# Mutating a nanobody against a Massilia DUF600 protein

The starting design is a 113-residue nanobody set against a DUF600 domain-containing protein from an unclassified Massilia.

Target sequence: MNQTMSEEFYQKIGSEALSWVEDYGGKMLVYAELDDGFIAASMVYESKTPGEATFKFCPSELQDVITSFWENWNKTAGNKTWKVLIYLINSDDFSIDLIYPDQIDPNETATDRRTRIFKSHFPSSRIDYSDPELDDDN

Starting nanobody: QVQLQESGGGLVQPGGSLRLSCAASGTILGLGRMGWYRQAPGKERELVASIAFTGRIEYAESVEGRFTISRDNVKNTLYLQMNSLKPEDTAMYYCRDDFYDSWGQGTQVTVSS

Predicted starting complex, target first:
Amino acid sequence: MNQTMSEEFYQKIGSEALSWVEDYGGKMLVYAELDDGFIAASMVYESKTPGEATFKFCPSELQDVITSFWENWNKTAGNKTWKVLIYLINSDDFSIDLIYPDQIDPNETATDRRTRIFKSHFPSSRIDYSDPELDDDN
Amino acid sequence: QVQLQESGGGLVQPGGSLRLSCAASGTILGLGRMGWYRQAPGKERELVASIAFTGRIEYAESVEGRFTISRDNVKNTLYLQMNSLKPEDTAMYYCRDDFYDSWGQGTQVTVSS
């Protein structure tokens, strides 16, 4: 994958993630963990109300973009397969951090790692972990 | 190497309109904050309008309400719609993308009777 193709994925991930949030306060983190045939992706974003943030599972559309990025990354000669994507949007800029298997603590569960990473990036926010899509009364 | 190309400048009467365009080849625009800047003879280059990666827009006070910045990701193009032009808007206009730390060559806008 050349530099221009990676840049297309950087744009697509950010645009897709931003399209799925309401009352956005200017900070968002997408966390995704991948393996062959598997993705677990979730996100936290701040509301416009200071000190409030919302957790949600990533919509399938966003998961598909991230999966496509991971697959195209793996097809590029010289690239090593990463395990975790951390995509941060903060102060109108983005950053990407890719975590490789040898950087993962084998004694930490994926859920604990995700929670630790969310808390480290949102230290002053109360994160609402309730999933409104799962709280439907039907 | 990133190459930015401004177009759409020209001579226009006061109260008129122009639309500036900024295109790039070989790269994706808008990964950083993109902006339009202007420089009149003997003046420092000043920010006119900018649009962030997230789509958040800022305008210089002198142009707010008259100018509109927009970005078309499909055409990979940044625009500046300039309405109600005044003689003090006369300047060379430049496009910039902060991700690449790159400037265009500029396009001249002249507002004169």

Nothing here is measured in a lab: every structure and every outcome is a computed prediction. Residues are numbered sequentially along each chain, with no antibody numbering scheme.

The nanobody's first binding loop, CDR1, lies along a target helix. Its I28 rests against target T4, E7 and E8, while its L31 meets E7, Q11 and the strand residue F94. In CDR2, F53 nestles among target G14, I89 and F94, and T54 touches target L18.

Several binder residues surround D92, on a target loop: R33 and R56 form salt bridges to it, T54 makes a hydrogen bond, and A52 sits against it. Elsewhere, Y100 in CDR3 hydrogen-bonds to target E7, and framework N73 contacts target Q11.

Each design is built on the best so far, the incumbent, and compared with it.

## R33H and F53Y

Following R33H and F53Y, the complex shows greatly impaired predicted binding. Histidine is shorter than arginine and usually neutral, so it may give up the salt bridge to target D92. Tyrosine brings a polar hydroxyl toward the target's greasy I89 and F94. Either could be costly, but no reliable pose emerges, and both mutations are dropped.

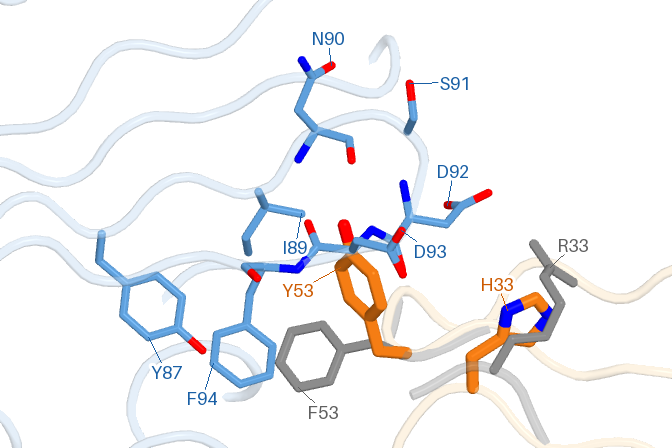
R33H and F53Y overlaid on the earlier pose near target I89, D92 and F94, with old side chains gray, new ones orange and target residues blue. Here and below, any dashes link polar atoms that lie close in one sampled model; the text follows the consensus of the predictions, so the two can differ.

## F53Y and Y100R

With F53Y and Y100R introduced, predicted affinity falls steeply, and the nanobody's placement becomes uncertain. Arginine looks like a natural partner for target E7, but it replaces a ring that already leans on that glutamate and hydrogen-bonds to it. With F53Y also present, the arginine's own effect is unknown.

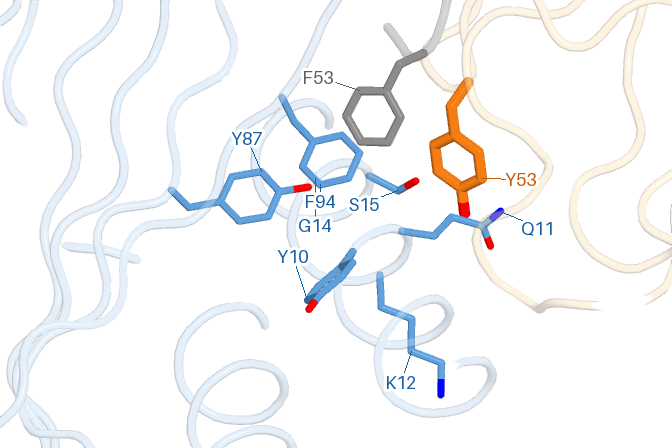
F53Y overlaid on the earlier pose near target G14, Y87 and F94.

## R56L

The R56L variant is expected to bind far more weakly than the incumbent. Binder R56 lies against target D92 and pairs with its negative charge. Leucine cannot form that salt bridge, which probably explains the loss, though there is no dependable pose to inspect.

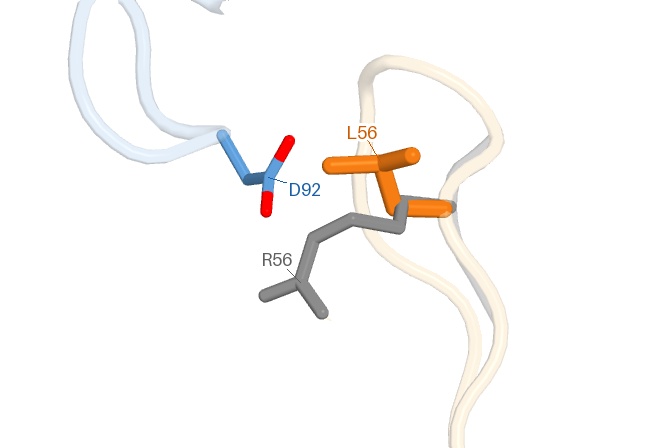
R56L overlaid on the earlier pose beside target D92.

## F53W

Following F53W, modelled binding is severely impaired. Phenylalanine fits against target G14, I89 and F94, where glycine's lack of a side chain lets a ring approach the helix closely. Tryptophan is also aromatic but finds no settled placement, suggesting that its double ring is too large or awkwardly shaped here.

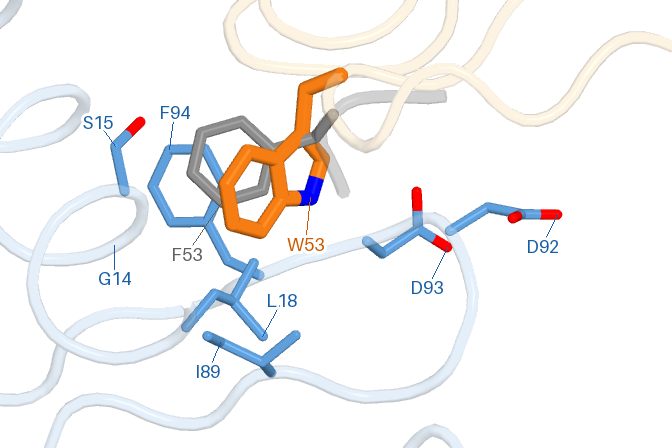
F53W among target G14, L18, I89 and F94.

## F99S

With F99S introduced, computed affinity drops sharply and the pose becomes unreliable. Binder F99 only grazes target E7 and F94, so its contacts do not explain so large a loss. The ring may help support CDR3 in a way that a small, polar serine cannot.

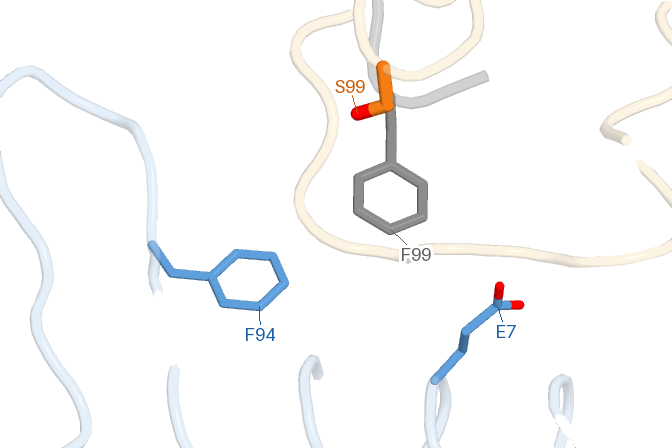
F99S overlaid on the earlier pose near target E7 and F94.

## F53Y and T54L

The design carrying F53Y and T54L is predicted to bind more weakly than the incumbent. Leucine might suit target L18, but it lacks the hydroxyl that threonine can offer target D92, and its new contacts are uncertain. F53Y has now appeared in three losing designs, though never alone. The starting design remains the incumbent.

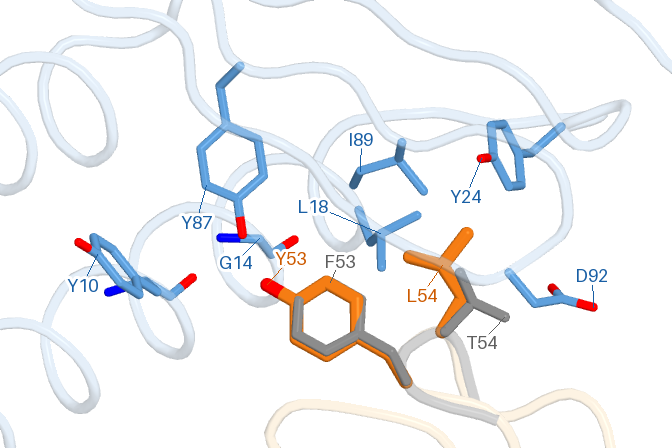
F53Y and T54L overlaid on the earlier pose near target G14, L18, I89 and D92.

## I28V

Following I28V, the complex shows improved predicted binding. Valine keeps isoleucine's contacts with target E7 and E8 while trading T4 for Q11. It is branched in the same way but one carbon smaller, which may let it sit more snugly along the helix. This design becomes the incumbent.

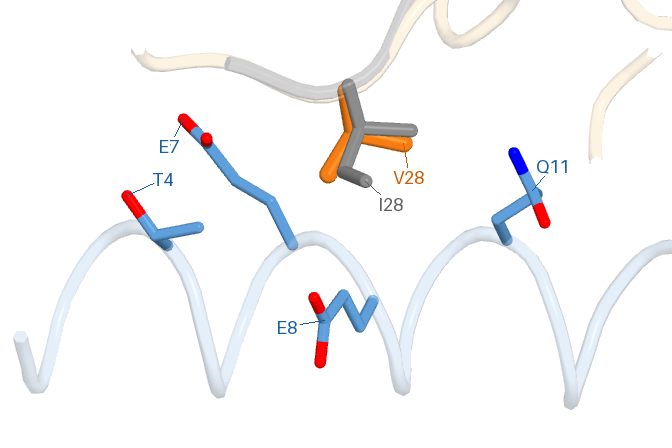
I28V beside target T4, E7, E8 and Q11.

## A52R

With A52R introduced, modelled affinity falls a long way. Alanine touches target D92, so a positive charge sounds attractive, yet the variant has no convincing pose. With binder R33 and R56 nearby, another arginine may crowd like charges together. The mutation is discarded.

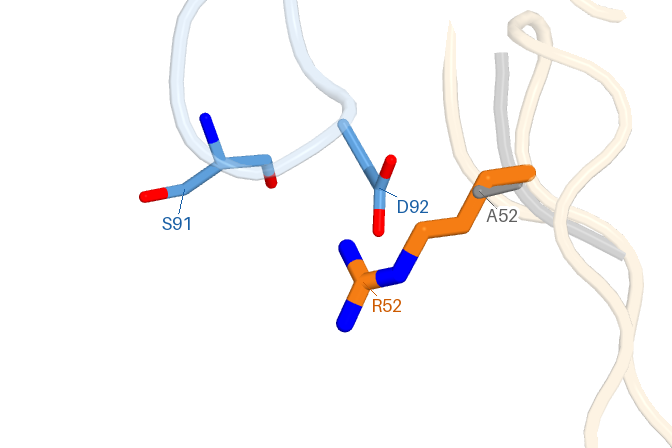
A52R overlaid on the earlier pose near target S91 and D92.

## L29K, L31A and R56K

The variant with L29K, L31A and R56K is expected to bind much more weakly than the incumbent. In the incumbent, the backbone of L29 hydrogen-bonds to target Q11, L31 fits against target E7, Y10, Q11 and F94, and R56 pairs with target D92. Alanine would remove much of the L31 packing, while lysine at 56 keeps the charge but changes its geometry. The new pose is uncertain, and no single mutation can be blamed.

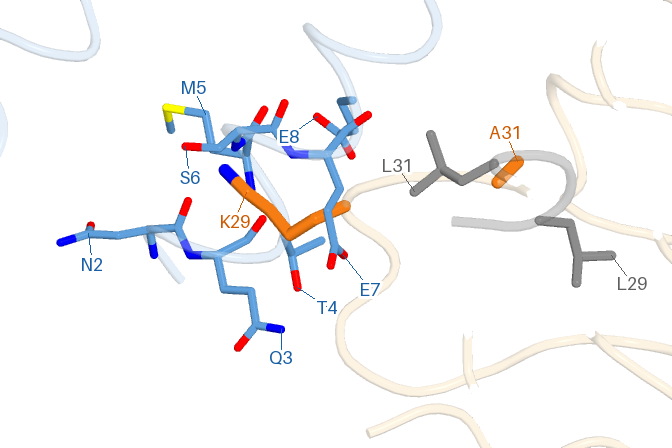
L29K and L31A overlaid on the earlier pose near target T4, E7 and E8.

## R56E and F99I

Following R56E and F99I, predicted binding is heavily impaired, with no clear docking position. Glutamate puts a negative charge where arginine paired with target D92, making repulsion a likely contributor. Isoleucine also removes the ring near target E7 and F94, which may add to the cost.

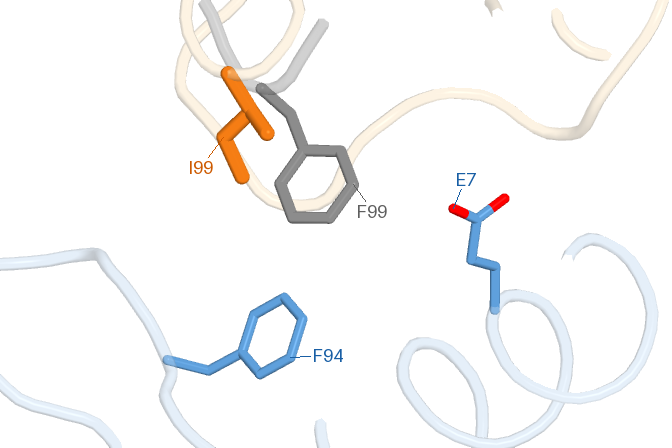
F99I overlaid on the earlier pose near target E7 and F94.

## G30F, F99Y and Y100H

With G30F, F99Y and Y100H introduced, predicted affinity rises. Binder G30 has no consistent target contact, whereas F30 brushes target Q11. Y99 preserves the aromatic ring and its light touch on target E7 and F94, and H100 keeps the hydrogen bond to E7. These modest contact changes do not clearly explain the gain. All three mutations pass into the new incumbent together.

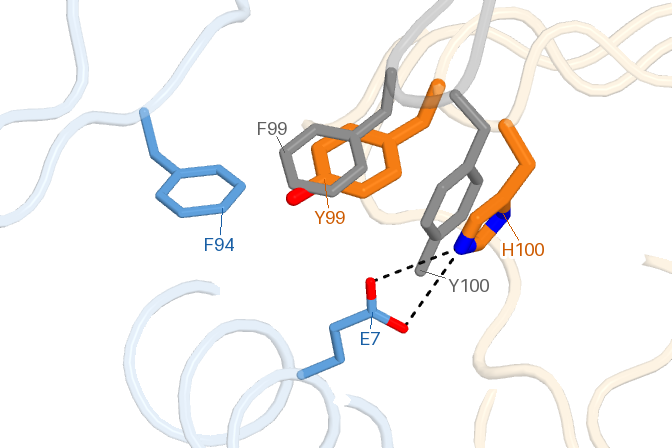
F99Y and Y100H beside target E7 and F94.

## L29W, F30W and T54V

The design with L29W, F30W and T54V is predicted to bind far less well than the incumbent. Valine resembles threonine in shape, but its side chain cannot hydrogen-bond to target D92. Adjacent tryptophans might also distort CDR1 where it meets target Q11. With no trustworthy pose, both explanations are tentative, and the incumbent stays.

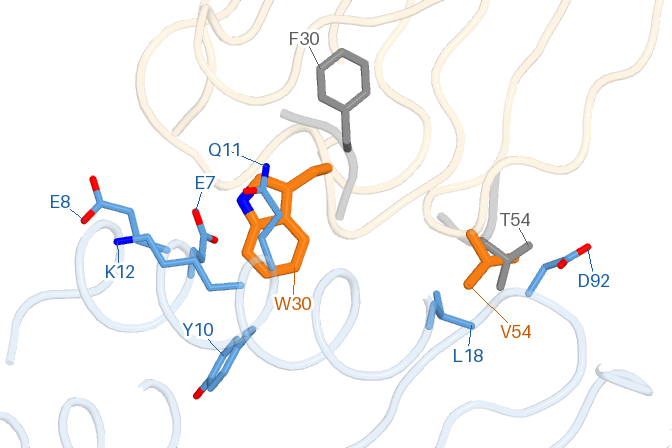
F30W and T54V overlaid on the earlier pose near target Q11, L18 and D92.

## G26K and T54N

Following G26K and T54N, computed binding is much poorer and the pose is unresolved. Binder G26 only skims target T4, but its flexibility may matter to the loop. Asparagine can form hydrogen bonds, yet may not match threonine's combination of bonding to target D92 and resting on L18. Neither mutation is kept.

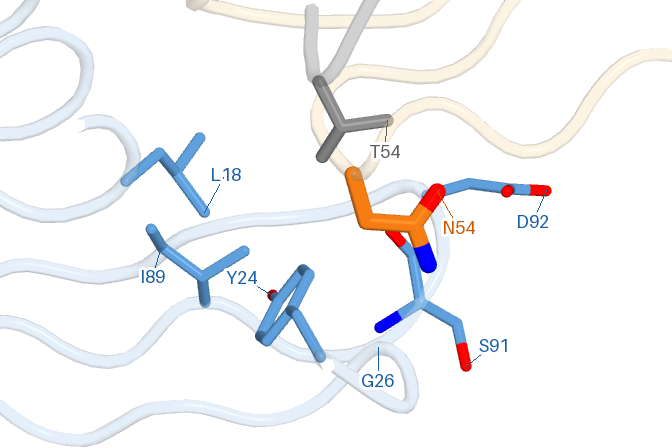
T54N near target L18, I89 and D92.

## M34V and A52Y

With M34V and A52Y introduced, modelled affinity increases. Tyrosine contacts target D92 as alanine did, offering a broader surface without added charge. Neither methionine nor valine at binder position 34 makes steady target contact, so any effect there is probably indirect. The backbone hydrogen bond to target Q11 also moves from binder L29 to F30, suggesting a small shift in CDR1. The pair shares the credit and joins the incumbent.

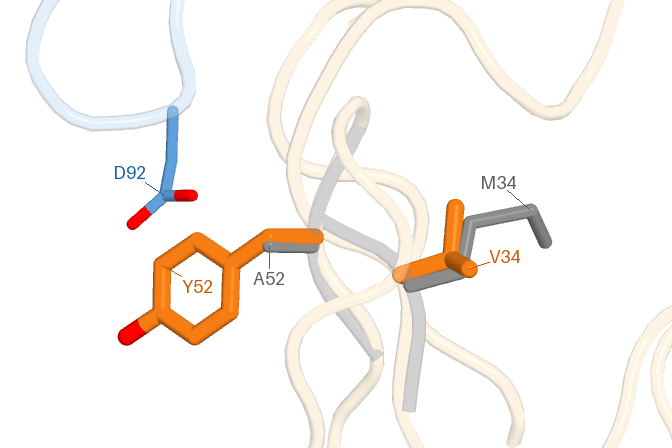
M34V and A52Y, shown with target D92.

## V28A, Y52R and Y99H

The variant with V28A, Y52R and Y99H is expected to show far weaker binding than the incumbent. Alanine offers less surface than valine to target E7, E8 and Q11, and arginine again adds charge near target D92. Histidine shrinks a ring that by now rests against target F94. Any of these could contribute, and the variant cannot be placed reliably.

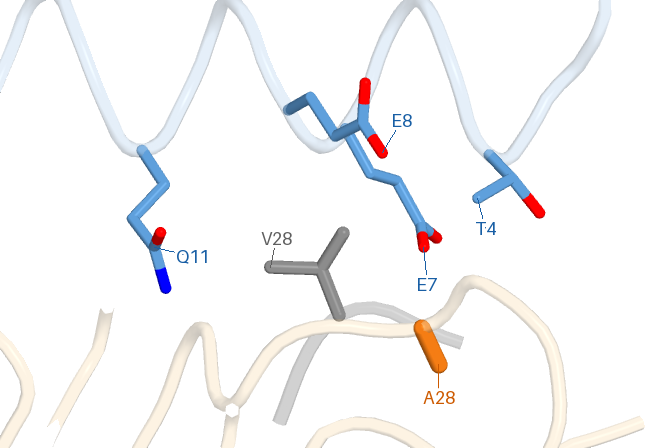
V28A overlaid on the earlier pose near target T4, E7, E8 and Q11.

## What this target wants from a binder

The best design carries I28V, G30F, M34V, A52Y, F99Y and Y100H. Its predicted binding is far better than the starting design's, and its interface is modelled with confidence.

Final nanobody: QVQLQESGGGLVQPGGSLRLSCAASGTVLFLGRVGWYRQAPGKERELVASIYFTGRIEYAESVEGRFTISRDNVKNTLYLQMNSLKPEDTAMYYCRDDYHDSWGQGTQVTVSS

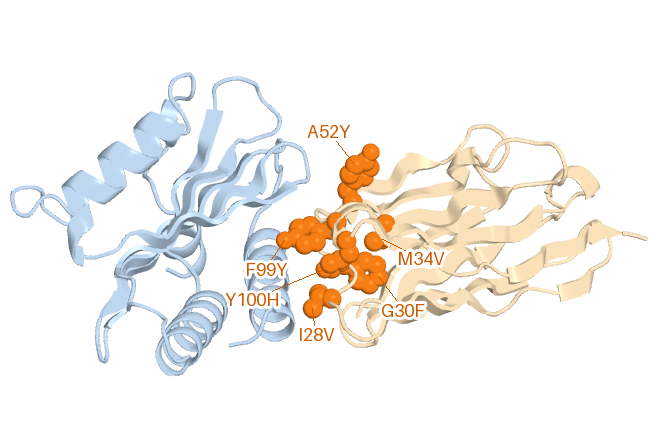
The whole final complex, with the target pale blue, the binder pale orange and side chains that differ from the start as orange spheres.

Along the target helix, the predictions favor aliphatic packing from binder V28 and L31, a CDR1 backbone hydrogen bond to target Q11, and binder N73 against that same glutamine. Binder position 100 supplies a hydrogen bond to target E7, as either histidine or tyrosine. Near target F94, the predictions favor phenylalanine at binder 53 and a six-membered aromatic ring at 99.

Around target D92, the favored binder residues are R56 for its salt bridge, T54 for its hydrogen bond and packing, and an uncharged residue at 52, with tyrosine tested only alongside M34V. The initial salt bridge from binder R33 is not among the final contacts.

The clearest things to avoid, each predicted to be costly alone, are arginine at 52, tryptophan at 53, leucine at 56 and serine at 99. Tyrosine at 53, replacements for T54, lysine or glutamate at 56, and alanine at 28 or 31 also look unfavorable, though that evidence comes only from combined mutations.